# Designing an antibody against a bacterial DUF2442 domain-containing protein

Target sequence: MIRRIQKFEALPELQLFVRFDDGKAVVYDVLDDVRDIPSYAPLETVPGLFAQVQLDQSRTCVFWNEDIDLPSDVIYDFGREVSDSTTSIES

Starting antibody Fv, with the heavy chain (HC) and light chain (LC) each numbered sequentially: VH: QVQLQESGPGLVKPSETLSVTCTVSGGSISNLLDVWGWIRQPPGKGLEWIGSIYIFGVPWYNPSLKSRVTISVDTSKNQFSLKLSSVTAADTAVYYCARNEDDEDSLYGSPGDYYFQHWGQGTLVTVSS VL: DIQMTQSPSTLSASVGDSVTITCRASQSILNYLAWYQQKPGKAPKLLIYKASTLESGVPSRFSGSGSGTEFTLTISSLQPDDFATYYCQQYFDFTLTFGQGTKLEIK

The two are predicted to dock like this:
């Protein structure tokens, strides 16, 4: 199943916000990948690198460089879903 | 025309917990990537950032205060709150809540836009015996 | 933490003057710098973000410049309404820091 990314942003403490075309939004903790994948260590150790996350043309992968990427289906399946149903309260 | 209003205790005794709530009105909170912050200013002094939070509950704090501070959000009440424990006279300040509004038209979020466009009027909290 | 140092601490000027306030960062912050104006008893008001971009509704006599470690706020043709305290703030990293402020006073 192809999960296309609509919107994304780097968050504090190596977290990534991602909203998909179907409206699902998640917060994905990249720290676990940094622990498990030695080639990902620059995300934590190189200042500014994590914030430079980019989206590929098919919108199915985010990447930081040619060595570090995350597929959209991994983010979709293992991210913590966050509520997109924000209640507006007017005075 | 989002409006922010702080409400706080006015006076807090030393060693107790300072609690301030920001109520958001006059607009829709529709973007999960808006950033909500707490900033304080001791009388006659400069501004100090305390911490920020996303509406989905991911906070981050000034390291100098992190051990004593908790910021939380209650989306059902359109509020976010600051708690600062173990206060001293040095915590006497005007407490401001503030917001950075994400650009909803961007396909990418507001990358690193942690400045503040909208501010409440502030509420003075005095720490005194 | 990234330290932000403003100079001068106090600046005296007359209506019609042009003034420059400097903000210096302890390390490169690229262009992730904001400027605020604060009048007595009021909350800060955002003037400039990304070092040089004017916030909507801010008069064009305000301008910002700089990148890296050195930044300036310039106010041309000072008006009476411009006498206030000005703060810079970096947002390059997640630990947000303000300069200590520059008070602009009428001469």

All structures and effects described here come from computational prediction, and none has been confirmed by experiment.

## Step 1: HC Leu33Ile, LC Tyr32Phe

Problem: HC Leu33 in CDR-H1 rests against target Lys7, Glu9 and Phe17, while LC Tyr32 has no stable contact. What do two conservative mutations do?

Solution: The modelled interaction gets weaker, so the starting design remains the baseline. HC Ile33 keeps target Lys7 and Phe17 but loses Glu9, and LC Phe32 stays out of contact. Isoleucine branches nearer the backbone and may fit less well, though neither mutation is tested alone.

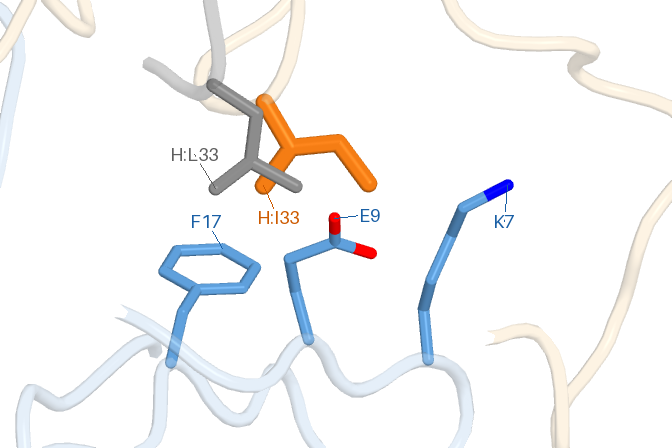
HC Leu33Ile, with the old side chain in gray, the new one in orange, and target Lys7, Glu9 and Phe17 in blue. In every panel, a dashed line is a polar contact in that particular model; the discussion ignores those that don't recur across predictions.

## Step 2: HC Asp102Leu, LC Phe94Asp

Problem: HC Asp102 in CDR-H3 forms a salt bridge with target Lys7, and LC Phe94 in CDR-L3 lies against target Leu11 and Pro12. What if one turns nonpolar and the other charged?

Solution: The pair is predicted to impair binding severely and is discarded. No reliable pose emerges. Losing a charge pair and placing a carboxylate against a nonpolar surface are both plausible causes.

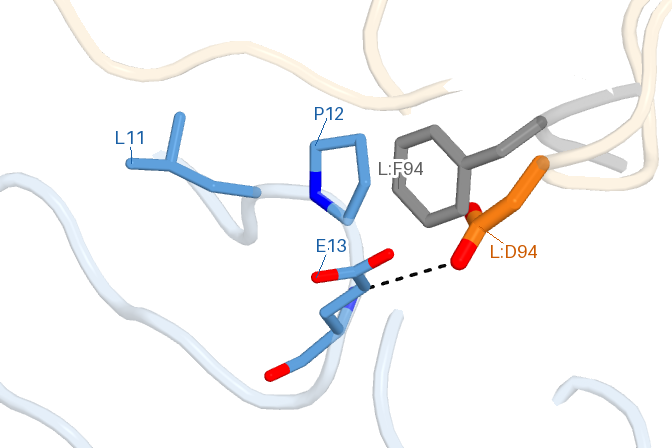
LC Phe94Asp with target Leu11, Pro12 and Glu13.

## Step 3: HC Glu104Tyr

Problem: HC Glu104 in CDR-H3 only grazes target Lys7. How does an aromatic ring fare here?

Solution: Predicted binding is essentially unchanged, and the baseline stands. HC Tyr104 leans on target Arg19, but this apparently peripheral contact brings no net benefit.

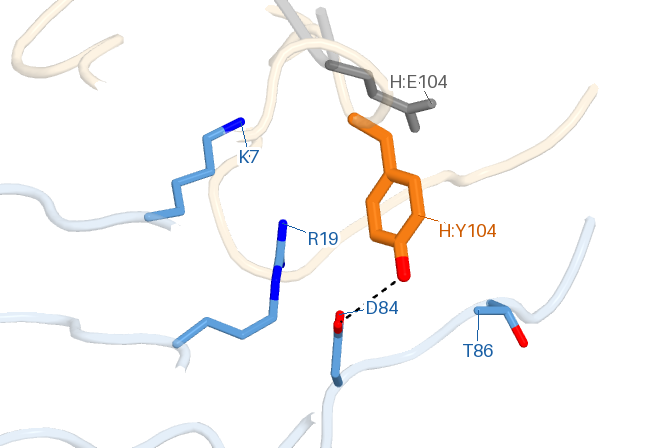
HC Glu104Tyr with target Lys7, Arg19, Asp84 and Thr86.

## Step 4: HC Ile55Tyr/Phe56Ser/Gly109Val

Problem: In CDR-H2, HC Ile55 has no lasting contact, while HC Phe56 sits among target Leu11, Phe17, Val27 and Val82. HC Gly109 shares a backbone hydrogen bond with target Phe8. What follows from changing all three?

Solution: This variant is a poorer predicted binder and is dropped. Neither HC Tyr55 nor HC Ser56 holds a contact, and HC Val109 trades the backbone bond for packing against target Glu9. Vacating the hydrophobic patch probably costs most, but the mutations are not separated.

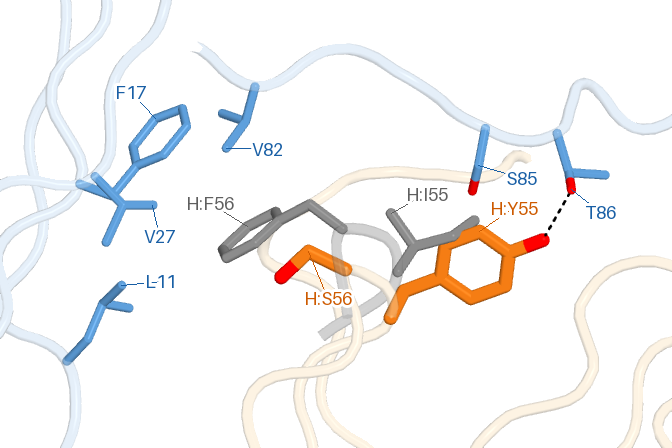
HC Phe56Ser and Ile55Tyr with target Leu11, Phe17, Val27, Val82, Ser85 and Thr86.

## Step 5: HC Phe56Tyr

Problem: The ring of HC Phe56 contacts target Leu11, Phe17, Val27 and Val82. What does adding a hydroxyl do?

Solution: The predicted effect is negative, and phenylalanine stays. The pose becomes uncertain, so no new contacts can be trusted. A hydroxyl needs room and a hydrogen-bond partner, and this nonpolar patch may offer neither.

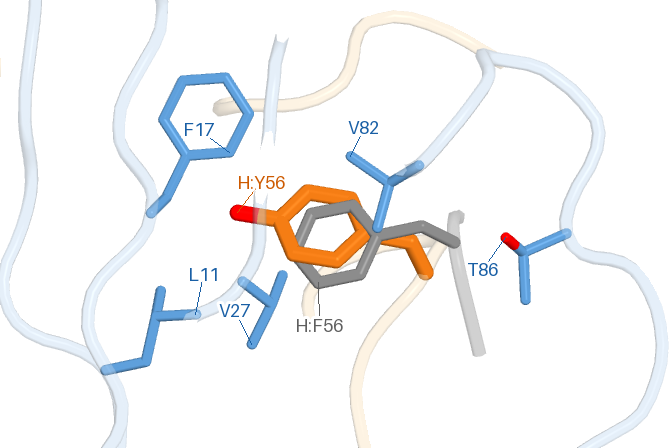
HC Phe56Tyr with target Leu11, Phe17, Val27, Val82 and Thr86.

## Step 6: HC Gly26His/Phe56Gln/Leu107Arg

Problem: HC Gly26 makes no regular contact, HC Phe56 occupies the hydrophobic patch, and HC Leu107 brushes target Gln6, Lys7 and Phe8. How do three polar replacements fare?

Solution: They are predicted to destabilize the complex greatly, and the baseline is retained. No dependable pose is found. Glutamine probably suits the patch poorly, and arginine might repel target Lys7, although the individual effects are unknown.

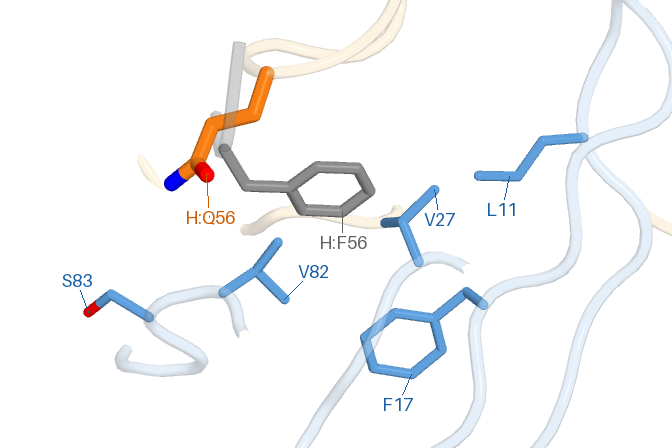
HC Phe56Gln with target Leu11, Phe17, Val27, Val82 and Ser83.

## Step 7: HC Pro111Arg

Problem: HC Pro111 in CDR-H3 makes only glancing contact with target Glu9. What happens with a long, flexible, positive residue?

Solution: The modelled interaction gets stronger, and this design becomes the baseline. HC Arg111 only skims target Glu9, Ala10 and Ala51, so direct contacts explain little. Releasing proline's backbone constraint may let the loop settle more comfortably.

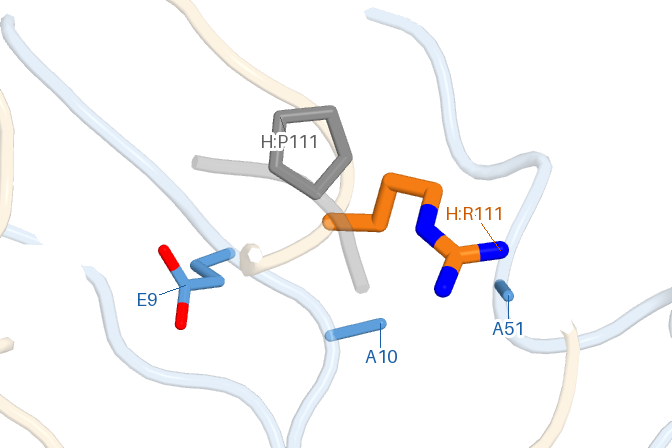
HC Pro111Arg with target Glu9, Ala10 and Ala51.

## Step 8: HC Pro59Thr/Tyr108Val

Problem: HC Pro59 in CDR-H2 has no consistent contact, and HC Tyr108 in CDR-H3 rests on target Leu55. What is the effect of a β-branched residue at each position?

Solution: The pair is predicted to improve binding and is carried forward. HC Val108 lies along target Lys7, Phe8 and Glu9, and HC Thr59 meets target Ser91. Elsewhere, HC Ser30 reaches target Asp84, and framework residue HC Val73 forms a backbone hydrogen bond with target Ile89. The gain may come from a closer CDR-H3 fit, from engaging the target's C-terminal segment, or both.

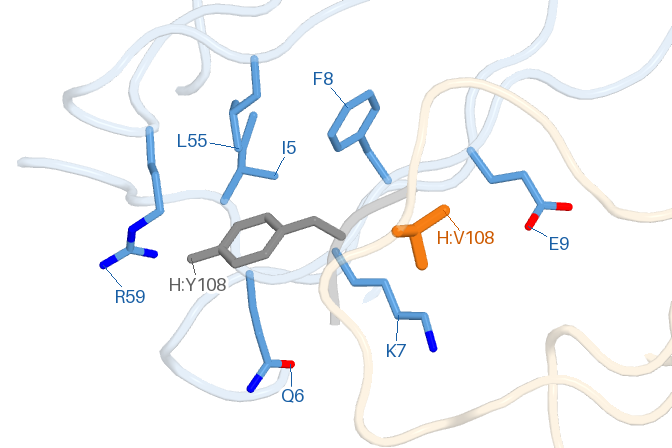
HC Tyr108Val with target Ile5, Gln6, Lys7, Phe8, Glu9, Leu55 and Arg59.

## Step 9: HC Ser30His/Ser110Glu/Arg111Asn

Problem: HC Ser30 touches target Asp84. HC Ser110 hydrogen-bonds to the backbone of target Ala10 and Ala51 and contacts Gln52 and Val53, while HC Arg111 now rests on target Ala51. What does replacing this set do?

Solution: The predicted effect is about neutral, so the baseline stays. HC His30 keeps target Asp84, and HC Glu110 hardly reaches target Glu9. HC Asn111 takes over the bond to target Ala51, and the backbone of HC Gly112 bonds to target Glu9. These gains may offset the losses, which include the HC Val73 backbone bond.

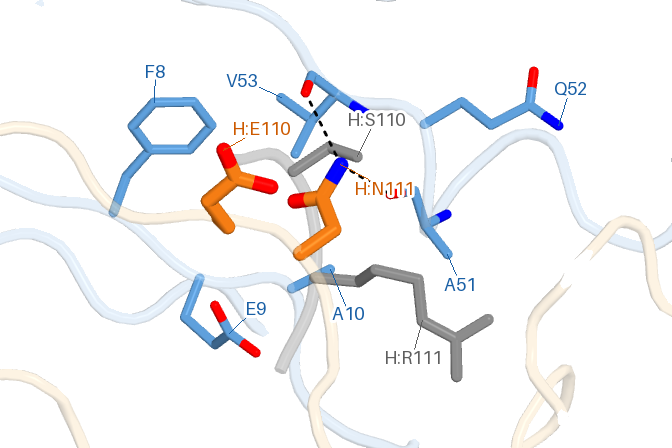
HC Ser110Glu and Arg111Asn with target Phe8, Glu9, Ala10, Ala51, Gln52 and Val53, the old binder being overlaid on the new pose.

## Step 10: HC Trp60Ser/Tyr61Asp

Problem: HC Trp60 lies against target Pro12, and HC Tyr61 hydrogen-bonds to target Ser91. How do smaller polar residues compare with these CDR-H2 aromatics?

Solution: The modelled interaction holds roughly steady, and the mutations are not adopted. HC Ser60 still touches target Pro12, while HC Asp61 has only faint contact with target Ser91. Neither large ring appears essential.

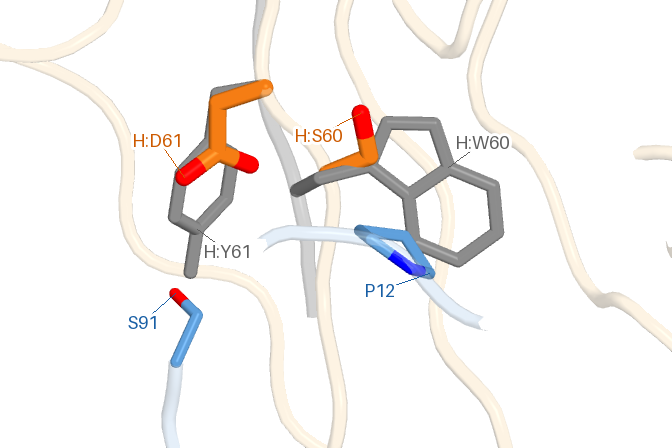
HC Trp60Ser and Tyr61Asp with target Pro12 and Ser91.

## Step 11: HC Tyr54Pro

Problem: HC Tyr54 in CDR-H2 hydrogen-bonds to target Glu9 and packs against target Leu11. What does proline do in its place?

Solution: The result is a far poorer predicted binder, and tyrosine is kept. HC Pro54 loses both interactions and the pose shifts. HC Leu32 leaves target Phe17, and HC Val73 loses its bond to target Ile89. New contacts from HC Tyr114 and LC Phe94 do not compensate. Besides removing the ring and hydroxyl, proline may distort the loop that carries HC Phe56.

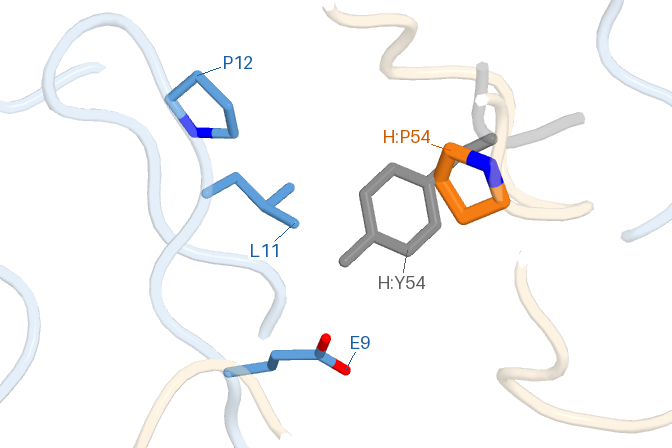
HC Tyr54Pro with target Glu9, Leu11 and Pro12.

## Step 12: LC Tyr91Ser

Problem: LC Tyr91 in CDR-L3 makes no persistent contact with the target. Does shrinking it matter?

Solution: The mutation is predicted to stabilize the complex and joins the baseline. LC Ser91 is also out of contact, but LC Phe92 gains target Pro47, while HC Ser110 loses its bonds to target Ala10 and Ala51. These mixed changes do not clearly explain the gain. Removing bulk may let neighboring loops rearrange.

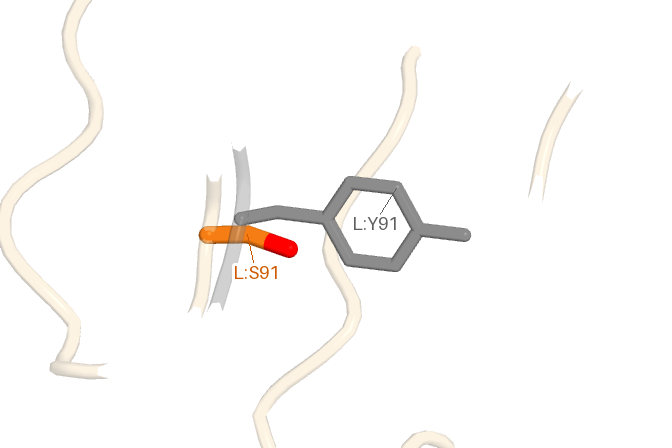
LC Tyr91Ser, with no target residue near enough to be drawn.

## Step 13: HC Ile55Val/Tyr61Lys/Tyr114Phe

Problem: HC Ile55 now contacts target Asp84. HC Tyr61 only brushes target Ser91, as HC Tyr114 does target Glu9 and Ala10. What comes of changing these marginal positions?

Solution: The predicted effect is positive, and all three mutations are carried forward. HC Lys61 hydrogen-bonds to the backbone of target Ser91, HC Val55 grazes target Ile89, and HC Phe114 has no stable contact. Nearby, HC Val58 gains target Pro12 and HC Ser110 gains target Glu9, though HC Val108 leaves target Phe8. Lysine may suit the target's acidic chain end, but no single mutation can be credited.

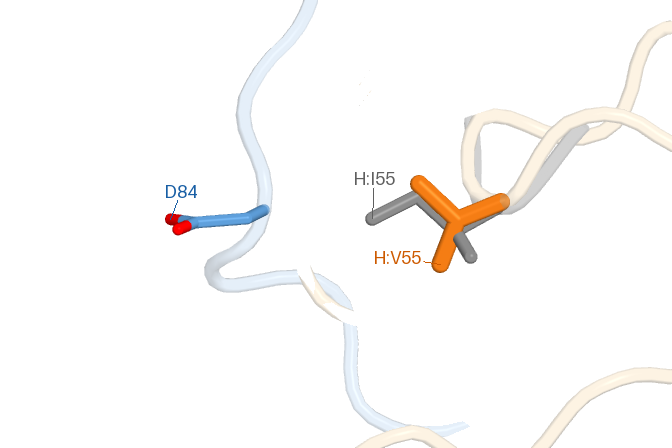
HC Ile55Val with target Asp84.

## Step 14: HC Phe56Arg/Asp102Thr

Problem: HC Phe56 fills the patch of target Leu11, Phe17, Val27 and Val82. HC Asp102 pairs with target Lys7 but also sits near the like-charged target Glu9. What does this change of charges do?

Solution: The modelled interaction gets much weaker, and the baseline is unchanged. HC Arg56 forms a salt bridge with target Asp84, but it retains only Phe17 from the patch and approaches the positive target Arg19. HC Thr102 scarcely touches target Lys7. The new charge pair seems a poor exchange for the hydrophobic packing and the original salt bridge.

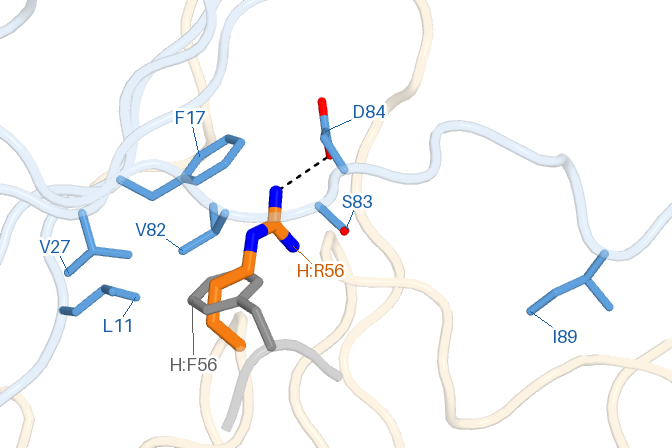
HC Phe56Arg with target Leu11, Phe17, Val27, Val82, Ser83, Asp84 and Ile89.

## Step 15: HC Arg111Gly

Problem: In the current baseline, HC Arg111 packs against target Glu9 and forms a salt bridge with it. What happens without the side chain?

Solution: Predicted binding hardly moves, and arginine stays. HC Gly111 bonds to target Glu9 through its backbone, and HC Leu107 gains contacts with target Phe8 and Leu55 as HC Ser110 loses its hold. The loop seems able to compensate, which suggests that step 7 owed more to removing proline than to adding charge.

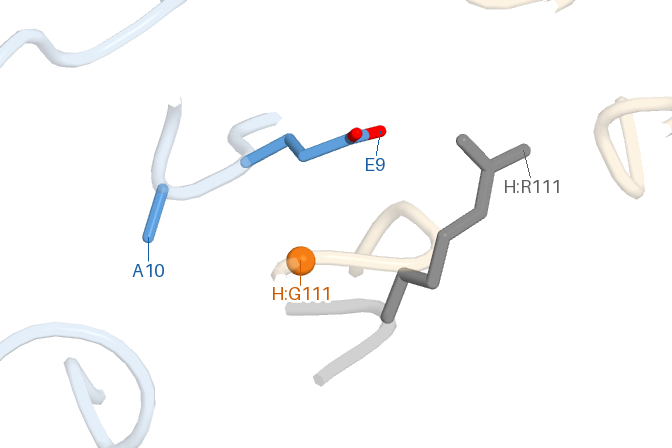
HC Arg111Gly with target Glu9 and Ala10.

## Step 16: HC Ser30His

Problem: HC Ser30 in CDR-H1 lies against target Asp84. What does histidine do here on its own?

Solution: The variant is about an equal predicted binder and is not taken up. HC His30 keeps the contact and adds a hydrogen bond to the backbone of target Asp84. Such a bond may do little more than replace one with water.

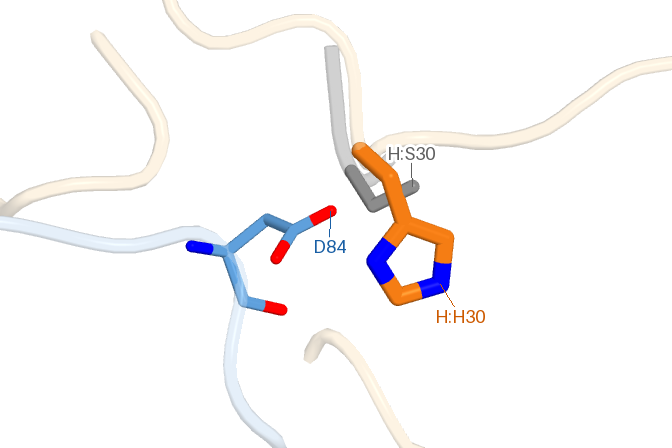
HC Ser30His with target Asp84.

## Step 17: HC Tyr54Phe/Gly57Asn

Problem: HC Tyr54 bonds to target Glu9 and rests on Leu11, while HC Gly57 lightly touches target Ile89 and Ser91. What follows from removing a hydroxyl at one site and adding a side chain at the other?

Solution: The pair is predicted to impair binding and is set aside. HC Phe54 keeps target Leu11 but loses the bond to Glu9, and HC Asn57 packs against target Ile89. HC Ser110 also loses its contacts with target Glu9 and Ala10. The missing hydroxyl is a likely cause, though replacing a loop glycine could contribute.

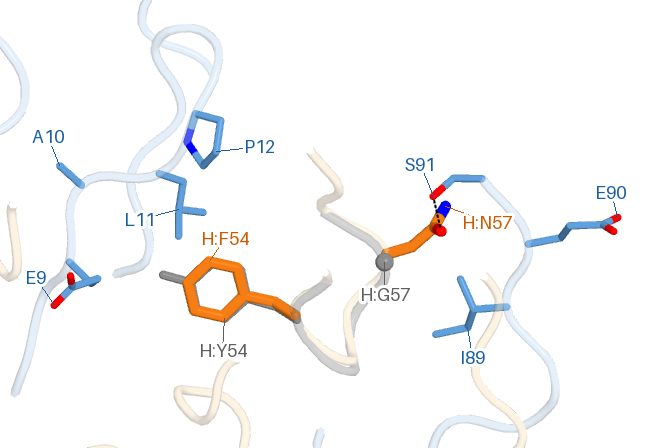
HC Tyr54Phe and Gly57Asn with target Glu9, Ala10, Leu11, Pro12, Ile89, Glu90 and Ser91.

## The final design

The best design overall is the baseline from step 13, carrying HC Ile55Val/Pro59Thr/Tyr61Lys/Tyr108Val/Pro111Arg/Tyr114Phe and LC Tyr91Ser. It is a far better predicted binder than the start, and its interface is modelled with confidence.

Final sequence: VH: QVQLQESGPGLVKPSETLSVTCTVSGGSISNLLDVWGWIRQPPGKGLEWIGSIYVFGVTWKNPSLKSRVTISVDTSKNQFSLKLSSVTAADTAVYYCARNEDDEDSLVGSRGDFYFQHWGQGTLVTVSS VL: DIQMTQSPSTLSASVGDSVTITCRASQSILNYLAWYQQKPGKAPKLLIYKASTLESGVPSRFSGSGSGTEFTLTISSLQPDDFATYYCQQSFDFTLTFGQGTKLEIK

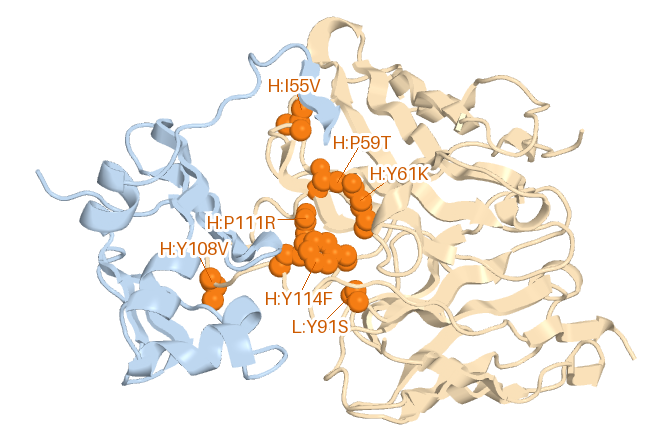
The whole final complex, with the target in pale blue, the binder in pale orange, and side chains that differ from the start as orange spheres.

## What this target wants from a binder

Above all, the predictions favor phenylalanine at HC 56, against target Leu11, Phe17, Val27 and Val82. Every variant replacing it fares worse, even with tyrosine alone. Around it, they favor nonpolar packing, with HC Leu32 and Leu33 on target Phe17 and LC Phe94 on target Leu11 and Pro12.

Along the neighboring strand, the models favor HC Tyr54, whose ring meets target Leu11 and whose hydroxyl meets Glu9. They also favor an acidic HC Asp102 opposite target Lys7, although that residue is never changed alone. The target's C-terminal segment is held by polar HC Thr59 and Lys61 and by backbone bonds from framework residues HC Ile71, Val73 and Thr75.

The predictions also favor a small residue at LC 91 and an alternative to proline at HC 111, where a positive charge seems optional. HC 30, 60 and 104 appear tolerant, and the extra contacts at HC 30 and 104 bring no predicted gain. What the models argue against is a polar or charged group at HC 56, proline at HC 54, and probably a charge at LC 94.